Mutating a nanobody against a YgjP-like metallopeptidase domain protein

The target is a YgjP-like metallopeptidase domain-containing protein from unclassified Candidatus Peregrinibacteria.

Target sequence, possibly one domain of the protein: MSFFSLQTETPTFTLKVSSRARRLRLIVKETGEVIVTCPRWISRRRATQFVVQHESWIAVQQEKARRREGPRYSLSGGSLEEYQENKERARTIVTGLIAEFNAHYTFSYGTVRIKNTSSRWGSCSAKGNLNFNYRIAFLPRHLAEYIVVHELCHLKELNHSKRFWECVAETIPHYDLCRAELRK

Starting nanobody, numbered sequentially along the chain: QVQLQESGGGLVQAGGSLRLSCAASGRAYRIGTMGWFRQAPGKEREFVAAILWSGGRTKYVDSVKGRFTISRDNSKNTVYLEMNSLKPEDTAVYYCGADKYISDTFDEEDDYGYWGQGTQVTVSS

Modelled complex:
């Protein structure tokens, strides 16, 4: 058995050749992007060998970047510019998910609005109007699904009773995991 | 965004030992390199020892090899410098440096983007 089957390719990286650089340097950015800065006299082959030498560390840093983005779903700090740039994408995502899941529930609802709030991912009014934070567009699909189903189920059950959660579980049986993942 | 705090300095007799610590806080989870530099009065800051997070490679200035040992605790984002057989010429302010990069060489001041405030080590003869 060989552990080499876990690593079939050199990690993807951006090579930057710099006249100021005196040594080979590697960073993994918060996005997971790997950048190698290289003096003019260091070949691409040597830079690639350097990346391979550190591939396990690179993988760990890339996984930390993924986890940091995943567990850090935050409602605070949304700028007006970010909201305006992403509002319509969020509306498209939400309306698509509503259509998909409401094929099951067949609830009647009013308007769907995309909001820029700091307090909640969504809400449902007594009149059946659904509101969603634009930042839902940045969530993994399974969390966006949970939020949409959560608000749909408020059309039937206004409080978070046992009946409410049974309603959610009809399409999102592991809603507790989604709740935990969204907690700060 | 990264803050470094040294500790463990003090006064010690020649031949004695000290253990320096440097704890990284803030956005420290992405540090790739940490090291120790020292500055004696009237002199420029000089490299002492460093360690890479990838693979745990270490480097030492020749004058401290065999006497000083650098080590790390990944869970605390902390490096340690065990200093044994101390000599009066080891007297200096010791600075902890850190950087996000992994480099093929890491023994120069310009390799480090974050610095602590320093801790005084005084070795009496």
């Amino acid at each position: 058995m060989s552990f080499f089957s876990l690593q079939t390719e050199t990690p993807t990286f951006t090579l930057k050749v710099s006249s100021r650089a005196r040594r080979l340097r590697l960073i993994v950015k918060e996005t997971g992007e790997v950048i190698v800065t290289c003096p003019r006299w260091i070949s691409r082959r040597r830079a690639t060998q350097f990346v391979v030498q550190h591939e396990s560390w690179i993988a760990v840093q890339q996984e930390k970047a993924r986890r940091r983005e995943g567990p850090r779903y935050s409602l605070s700090g949304g700028s007006l510019e970010e909201y305006q740039e992403n509002k319509e994408r969020a509306r498209t995502i939400v309306t698509g998910l509503i259509a998909e899941f409401n094929a099951h529930y067949t609830f009647s609802y009013g308007t769907v609005r995309i909001k820029n709030t700091s307090s909640r991912w969504g809400s449902c009014s007594a009149k059946g109007n659904l509101n969603f934070n634009y930042r839902i567009a940045f969530l993994p699909r399974h969390l966006a699904e949970y939020i949409v189903v959560h608000e749909l189920c408020h059309l039937k059950e206004l409080n978070h009773s046992k009946r409410f959660w049974e309603c959610v579980a009809e399409t999102i049986p592991h809603y507790d995991l989604c709740r935990a993942e969204l907690r700060k | 965004q990264v803050q470094l705090q040294e500790s463990g300095g003090g006064l010690v007799q020649a031949g004695g030992s000290l253990r320096l610590s440097c704890a990284a806080s803030g956005r420290a989870y992405r540090i790739g390199t940490m090291g120790w530099f020292r500055q004696a009065p009237g002199k420029e800051r000089e490299f002492v020892a460093a360690i890479l997070w990838s693979g745990g490679r270490t480097k030492y200035v020749d004058s401290v090899k065999g006497r000083f040992t650098i080590s790390r605790d990944n869970s605390k984002n902390t490096v340690y410098l065990e200093m044994n057989s101390l000599k009066p010429e080891d007297t200096a302010v010791y600075y902890c440096g850190a950087d996000k990069y992994i480099s093929d060489t890491f023994d120069e001041e310009d390799d480090y983007g974050y610095w602590g405030q320093g801790t005084q080590v005084t070795v009496s003869s």

All structures and binding changes here were computed rather than measured, and reflect how a structure prediction model judged each variant's interface.

Design 1. S54D replaced a CDR2 serine that hydrogen-bonded to the target's His54 and lay against both that residue and Trp57 on the same helix. Predicted binding was reduced, so the starting sequence remained the working design. The variant could not be placed on the target with confidence. A larger, charged side chain probably fit poorly against these rings, where it would have had to shed water.

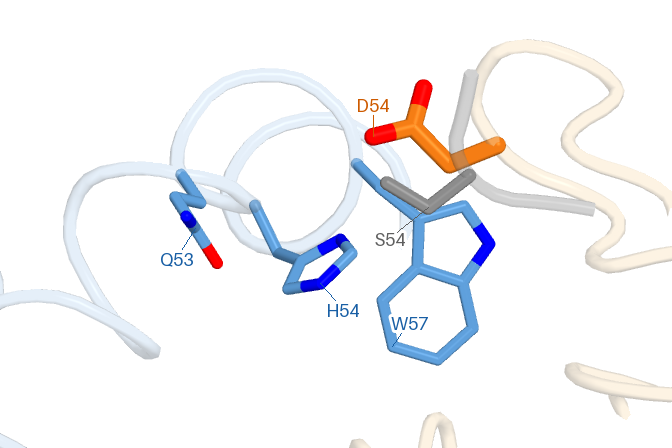
S54D laid onto the earlier pose near Gln53, His54 and Trp57, with the old side chain gray, the new one orange and target residues blue. These views use one predicted model apiece and draw its polar contacts as dashes; only those that persist from model to model count as bonds in the text.

Design 2. W53K put a lysine in place of the neighboring CDR2 tryptophan, which only grazed the target's Trp57. It came out behind in the prediction and was dropped. Again no reliable pose emerged. With so little direct contact to lose, the ring may have mattered more for supporting the nanobody's loops, or a positive charge may have been unwelcome near this arginine-rich target.

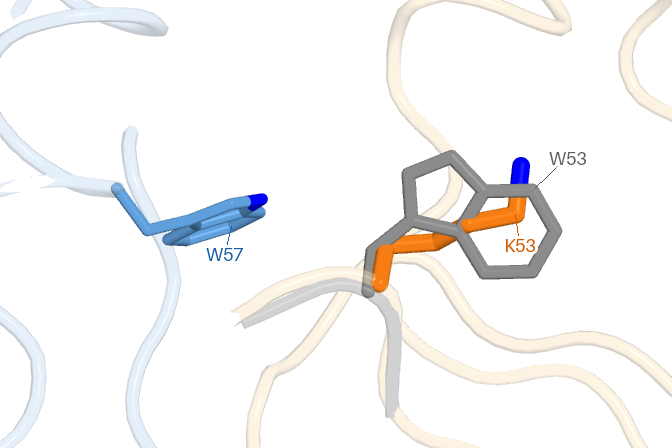
W53K superimposed on the earlier pose, beside the target's Trp57.

Design 3. G32L added a side chain to a CDR1 glycine that made only slight contact with the target's Trp57. The mutation was predicted to be very harmful and was not kept. The model found no convincing way to dock it. Likely there was no room for leucine, or the loop needed a backbone shape that glycine adopts most easily.

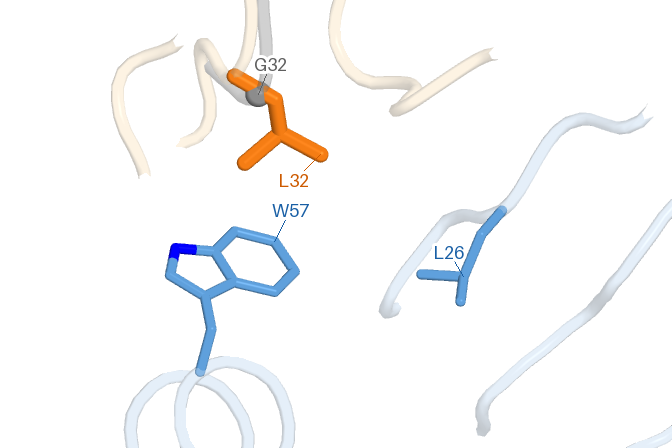
G32L with the target's Leu26 and Trp57.

Design 4. R30S shortened a CDR1 arginine that rested against the target's Glu30 and formed a salt bridge with it. Predicted binding was improved, and this became the working design. Ser30 just brushed the target's Val28 and Gln61, which hardly explains the gain. Possibly the arginine's bulk and charge cost more than its salt bridge returned, particularly as the nanobody's Arg27 already paired with the same glutamate.

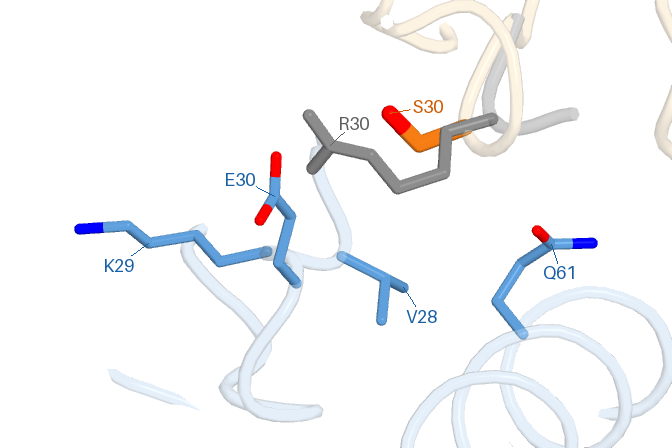
R30S among the target's Val28, Lys29, Glu30 and Gln61.

Design 5. G32L was tried again, now alongside Ser30, with the glycine still only skimming the target's Trp57. Predicted binding fell sharply, and the glycine stayed. As before, there was no trustworthy pose. Shrinking a nearby CDR1 residue had not rescued leucine, which suggested that the constraint belonged to position 32 itself.

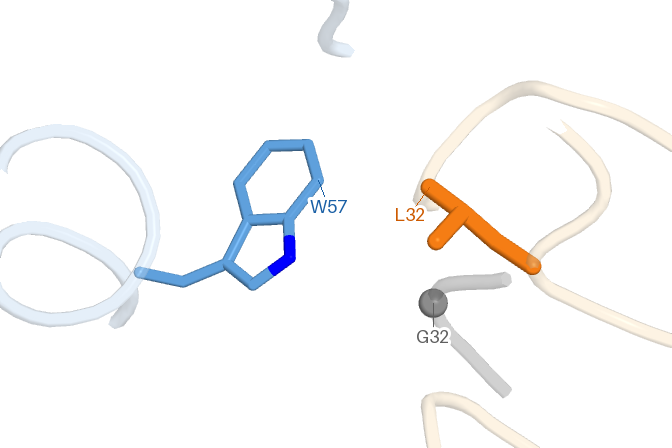
G32L in the Ser30 background, next to the target's Trp57.

Design 6. D99G removed a CDR3 aspartate that formed a salt bridge with Arg25 on the target's strand. Predicted binding was essentially unchanged, and Asp99 was retained. Gly99 had no consistent contact with the target, and the nanobody's Tyr101 lost its packing against Leu26. However, its Asp111 picked up a salt bridge to Arg25, and its Ser103 gained a hydrogen bond to the backbone of the target's Leu24. These replacements may have offset the losses.

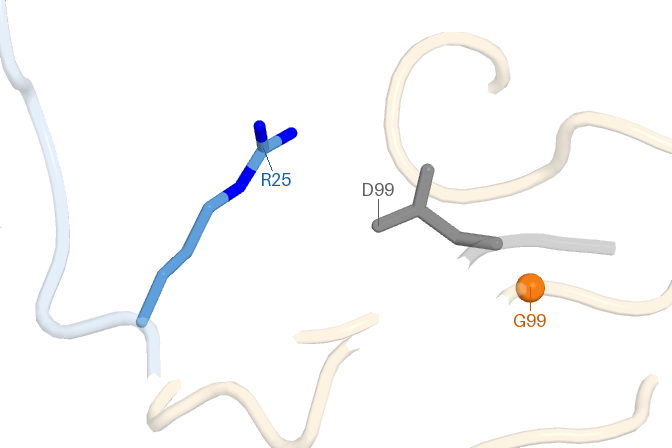
D99G and the target's Arg25.

Design 7. D104E lengthened an acidic CDR3 side chain by one carbon. The aspartate packed against the target's Leu24 and Phe50, and hydrogen-bonded to the Leu24 backbone through both its own backbone and its side chain. The mutation was predicted to boost binding and joined R30S in the working design. Glu104 kept the packing and the backbone pairing, but traded the side-chain hydrogen bond for a salt bridge with Arg46 on the target's helix. The extra reach was the likely benefit, although the nanobody's Tyr29 also gained contact with the target's Lys29.

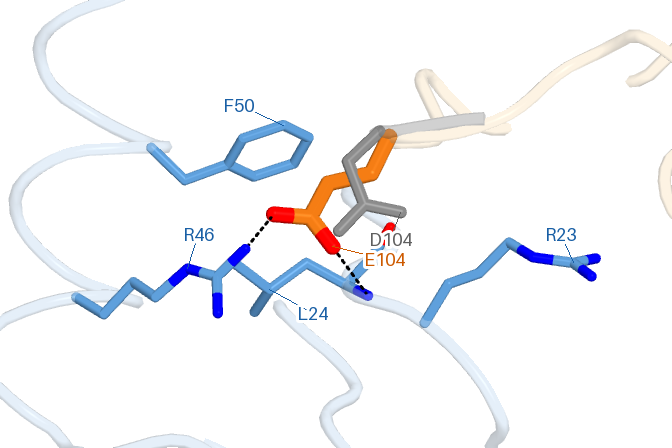
D104E with the target's Arg23, Leu24, Arg46 and Phe50.

Design 8. T105V swapped a hydroxyl for a methyl group at a CDR3 threonine that hydrogen-bonded to the target's Arg23. The prediction rated this harmless but no better, so the working design stood. Val105 lay against Arg23 and hydrogen-bonded to it through the nanobody's backbone, while Tyr29 in CDR1 lost its contact with the target's Lys29. The hydroxyl appeared dispensable, perhaps because arginine also offers a nonpolar stem to pack against.

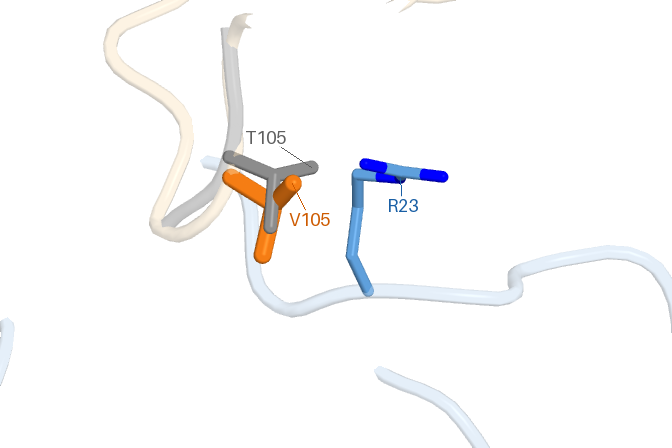
T105V beside the target's Arg23.

Design 9. G32E placed an acidic residue at the CDR1 glycine that lightly touched the target's Trp57. It came out far behind in the prediction and was discarded. No pose could be assigned with confidence. Since a charged side chain fared as poorly as a hydrophobic one, size or backbone geometry seemed a better explanation than polarity.

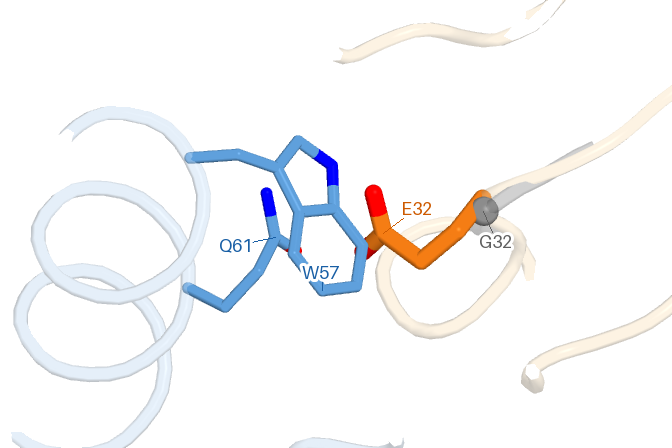
G32E laid onto the earlier pose, near the target's Trp57 and Gln61.

Design 10. W53F exchanged the CDR2 tryptophan, in marginal contact with the target's Trp57, for a smaller aromatic residue. This was predicted to be helpful and was carried forward with R30S+D104E. Phe53 touched Trp57 just as lightly, so the contacts did not account for the result. Taken with the lysine variant, it suggested that the position suited a hydrophobic ring, with a compact one fitting more comfortably.

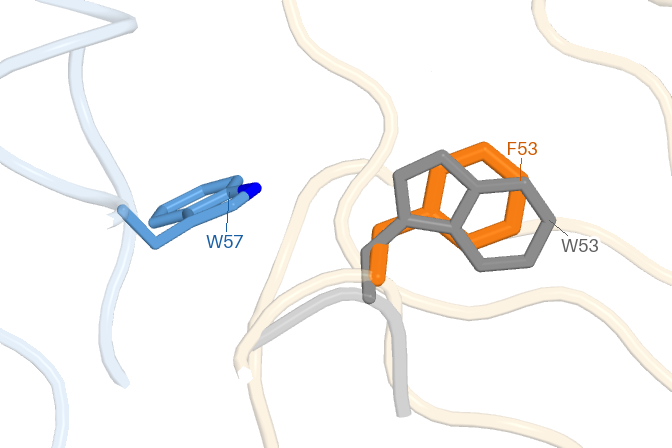
W53F next to the target's Trp57.

Design 11. T105V was revisited with Phe53 in place, again replacing the threonine that hydrogen-bonded to the target's Arg23. Predicted binding held about level, and the mutation was not adopted. Valine once more packed against Arg23 and made a backbone hydrogen bond to it. This time the nanobody's Asp110 lost its salt bridge to that arginine, apparently at little cost.

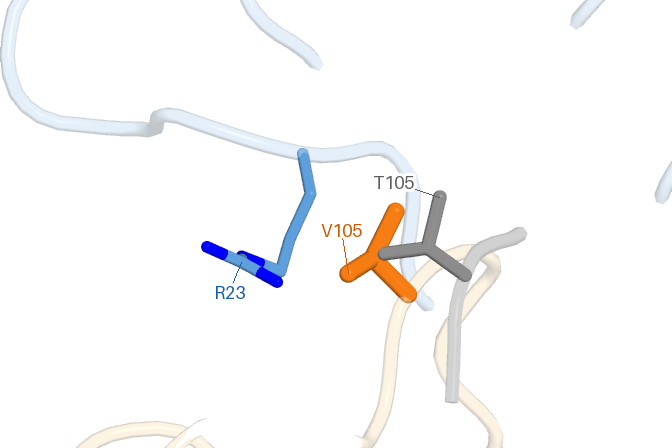
T105V in the Phe53 background, with the target's Arg23.

Design 12. Y101M replaced the CDR3 tyrosine that lay across the target's strand at Arg25, Leu26 and Ile27. The mutation was predicted to diminish binding, so Tyr101 stayed. Met101 touched the same residues, and the nanobody's Tyr29 even gained a hydrogen bond to the target's Glu30. The difference presumably lay in the quality of the packing, as a broad, rigid ring can cover a strand surface better than a thin, flexible chain.

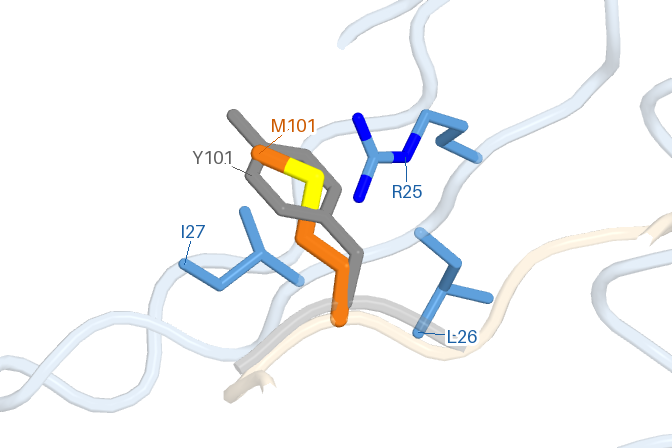
Y101M against the target's Arg25, Leu26 and Ile27.

Design 13. T33S trimmed a methyl group from a CDR1 threonine that had no lasting contact with the target. It made no real difference to predicted binding and was left out. Ser33 did not engage the target either, as might be expected for a conservative change outside the contact surface.

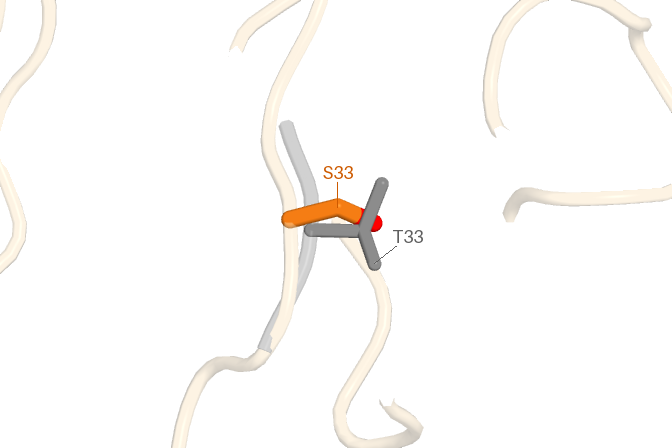
T33S, with no target residue close enough to be drawn.

Design 14. Y29K replaced a CDR1 tyrosine that packed against the target's Lys29, Glu30 and Arg68. Predicted binding was reduced, and the tyrosine was kept. The lysine left that patch and only grazed the target's Gln61 and Lys64. In CDR3, Lys100 lost its packing on the target's Ile27, and Asp110 lost its salt bridge to Arg23. Giving up the ring and bringing a positive charge toward basic residues probably both contributed.

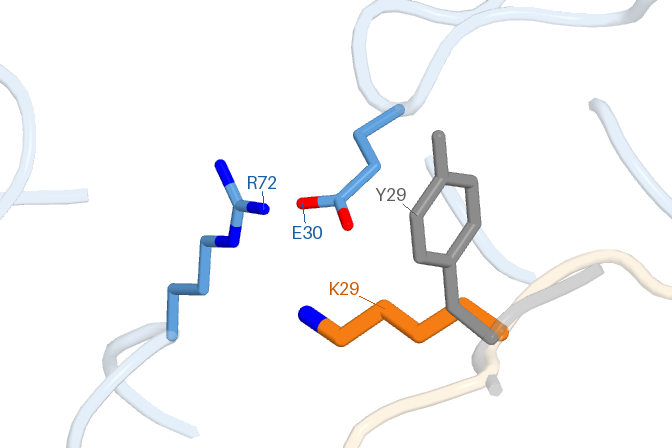
Y29K with the old binder laid onto the new pose, showing the target's Glu30 and Arg72.

Design 15. I102V shortened a CDR3 isoleucine that paired backbone to backbone with the target's Leu26 and packed against Leu26, His54 and Trp57. The predicted effect was neutral, leaving the working design as it was. Val102 preserved all of those contacts, though the nanobody's Asp110 again let go of Arg23. Both side chains are hydrophobic and beta-branched, which likely let either hold an extended backbone while nestling between the target's strand and helix.

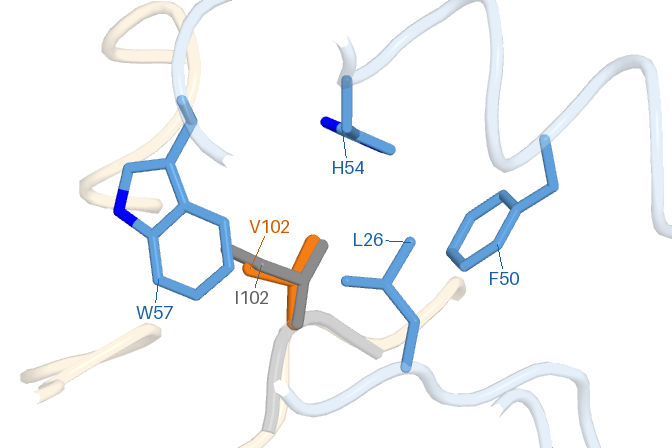
I102V among the target's Leu26, Phe50, His54 and Trp57.

Design 16. T105Y put a large aromatic residue in place of the CDR3 threonine hydrogen-bonded to the target's Arg23. It came out neither ahead nor behind in the prediction, and Thr105 remained. Like valine, tyrosine packed against Arg23 and bonded to it through the backbone. The nanobody's Ile102 gained contact with the target's Phe50, while Asp110 lost its Arg23 salt bridge. Tolerance of such different sizes suggested that position 105 had open space around it.

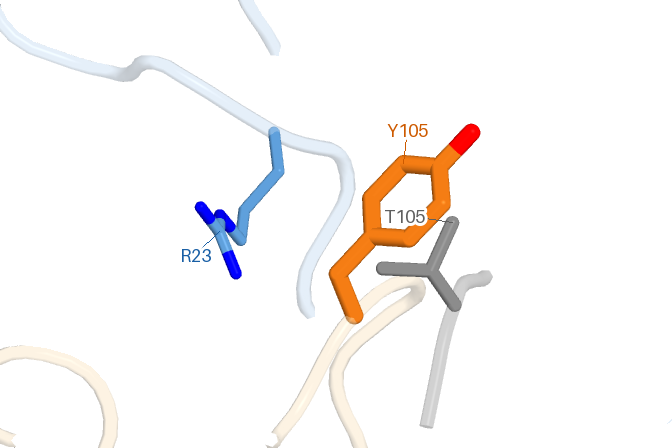
T105Y alongside the target's Arg23.

Design 17. R57K exchanged one basic residue for another in CDR2, where the arginine only brushed the target's Gln53. Predicted binding was about the same, so the mutation was set aside. Lys57 made no persistent contact, suggesting that the original touch contributed little. The salt bridge from the nanobody's Asp110 to Arg23 disappeared here too, and its absence from several neutral variants implied that it was a minor interaction.

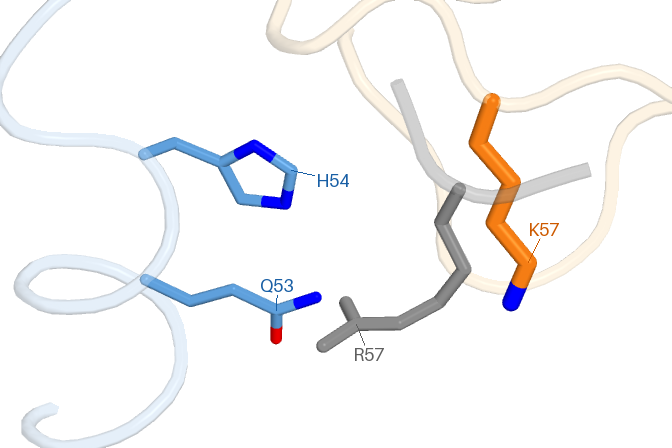
R57K near the target's Gln53 and His54.

Design 18. Y29R introduced arginine at the CDR1 tyrosine that rested on the target's Lys29, Glu30 and Arg68. It was predicted to be harmful and was not taken up. Arg29 still packed against Arg68, but brought a like charge close to it and no longer lay against Lys29 or Glu30. As with lysine, the likely problem was replacing a neutral ring with a positive side chain beside a largely basic patch.

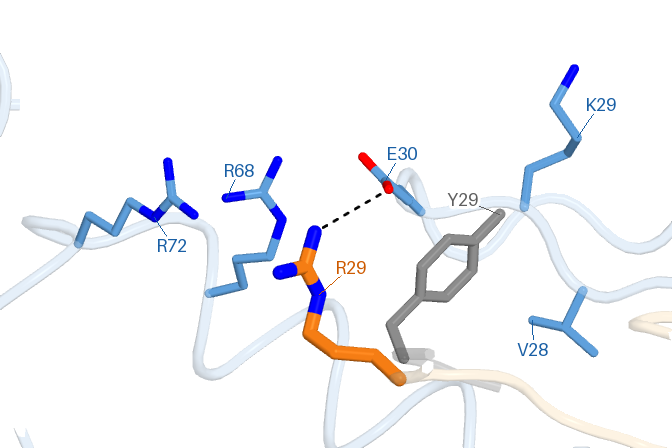
Y29R with the target's Val28, Lys29, Glu30, Arg68 and Arg72.

The best design overall was Design 10, carrying R30S+W53F+D104E. It came out far ahead of the starting nanobody in the prediction, with a confidently modelled interface.

Final sequence: QVQLQESGGGLVQAGGSLRLSCAASGRAYSIGTMGWFRQAPGKEREFVAAILFSGGRTKYVDSVKGRFTISRDNSKNTVYLEMNSLKPEDTAVYYCGADKYISETFDEEDDYGYWGQGTQVTVSS

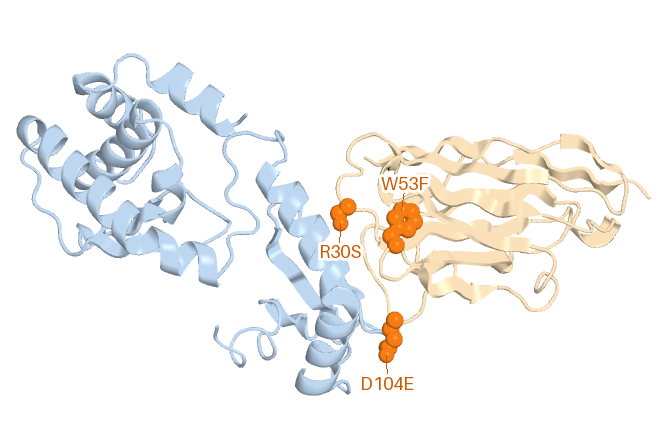
The final complex, with the target pale blue, the nanobody pale orange and the side chains that differ from the start as orange spheres.

The predictions favored a binder whose CDR3 ran along the target's strand and adjoining loop, with backbone hydrogen bonds from position 102 to Leu26 and from 104 to Leu24. Tyrosine at 101 was preferred to methionine for covering the target's Arg25 through Ile27, next to the Lys100 contact with Ile27. Either isoleucine or valine served at 102, and glutamate at 104 was long enough to reach the target's Arg46. Other CDR3 acids met the target's Arg23 and Arg25, though the salt bridges from Asp99 and Asp110 appeared expendable. The nanobody's positions 33, 57 and 105 accepted the substitutions tried without predicted gain.

In CDR1 and CDR2, the predictions favored tyrosine at 29, serine over arginine at 30, glycine at 32, phenylalanine at 53, and serine at 54 against the target's His54 and Trp57. They argued against a positive charge at 29, lysine at 53, aspartate at 54 and, most strongly, a bulky side chain at 32.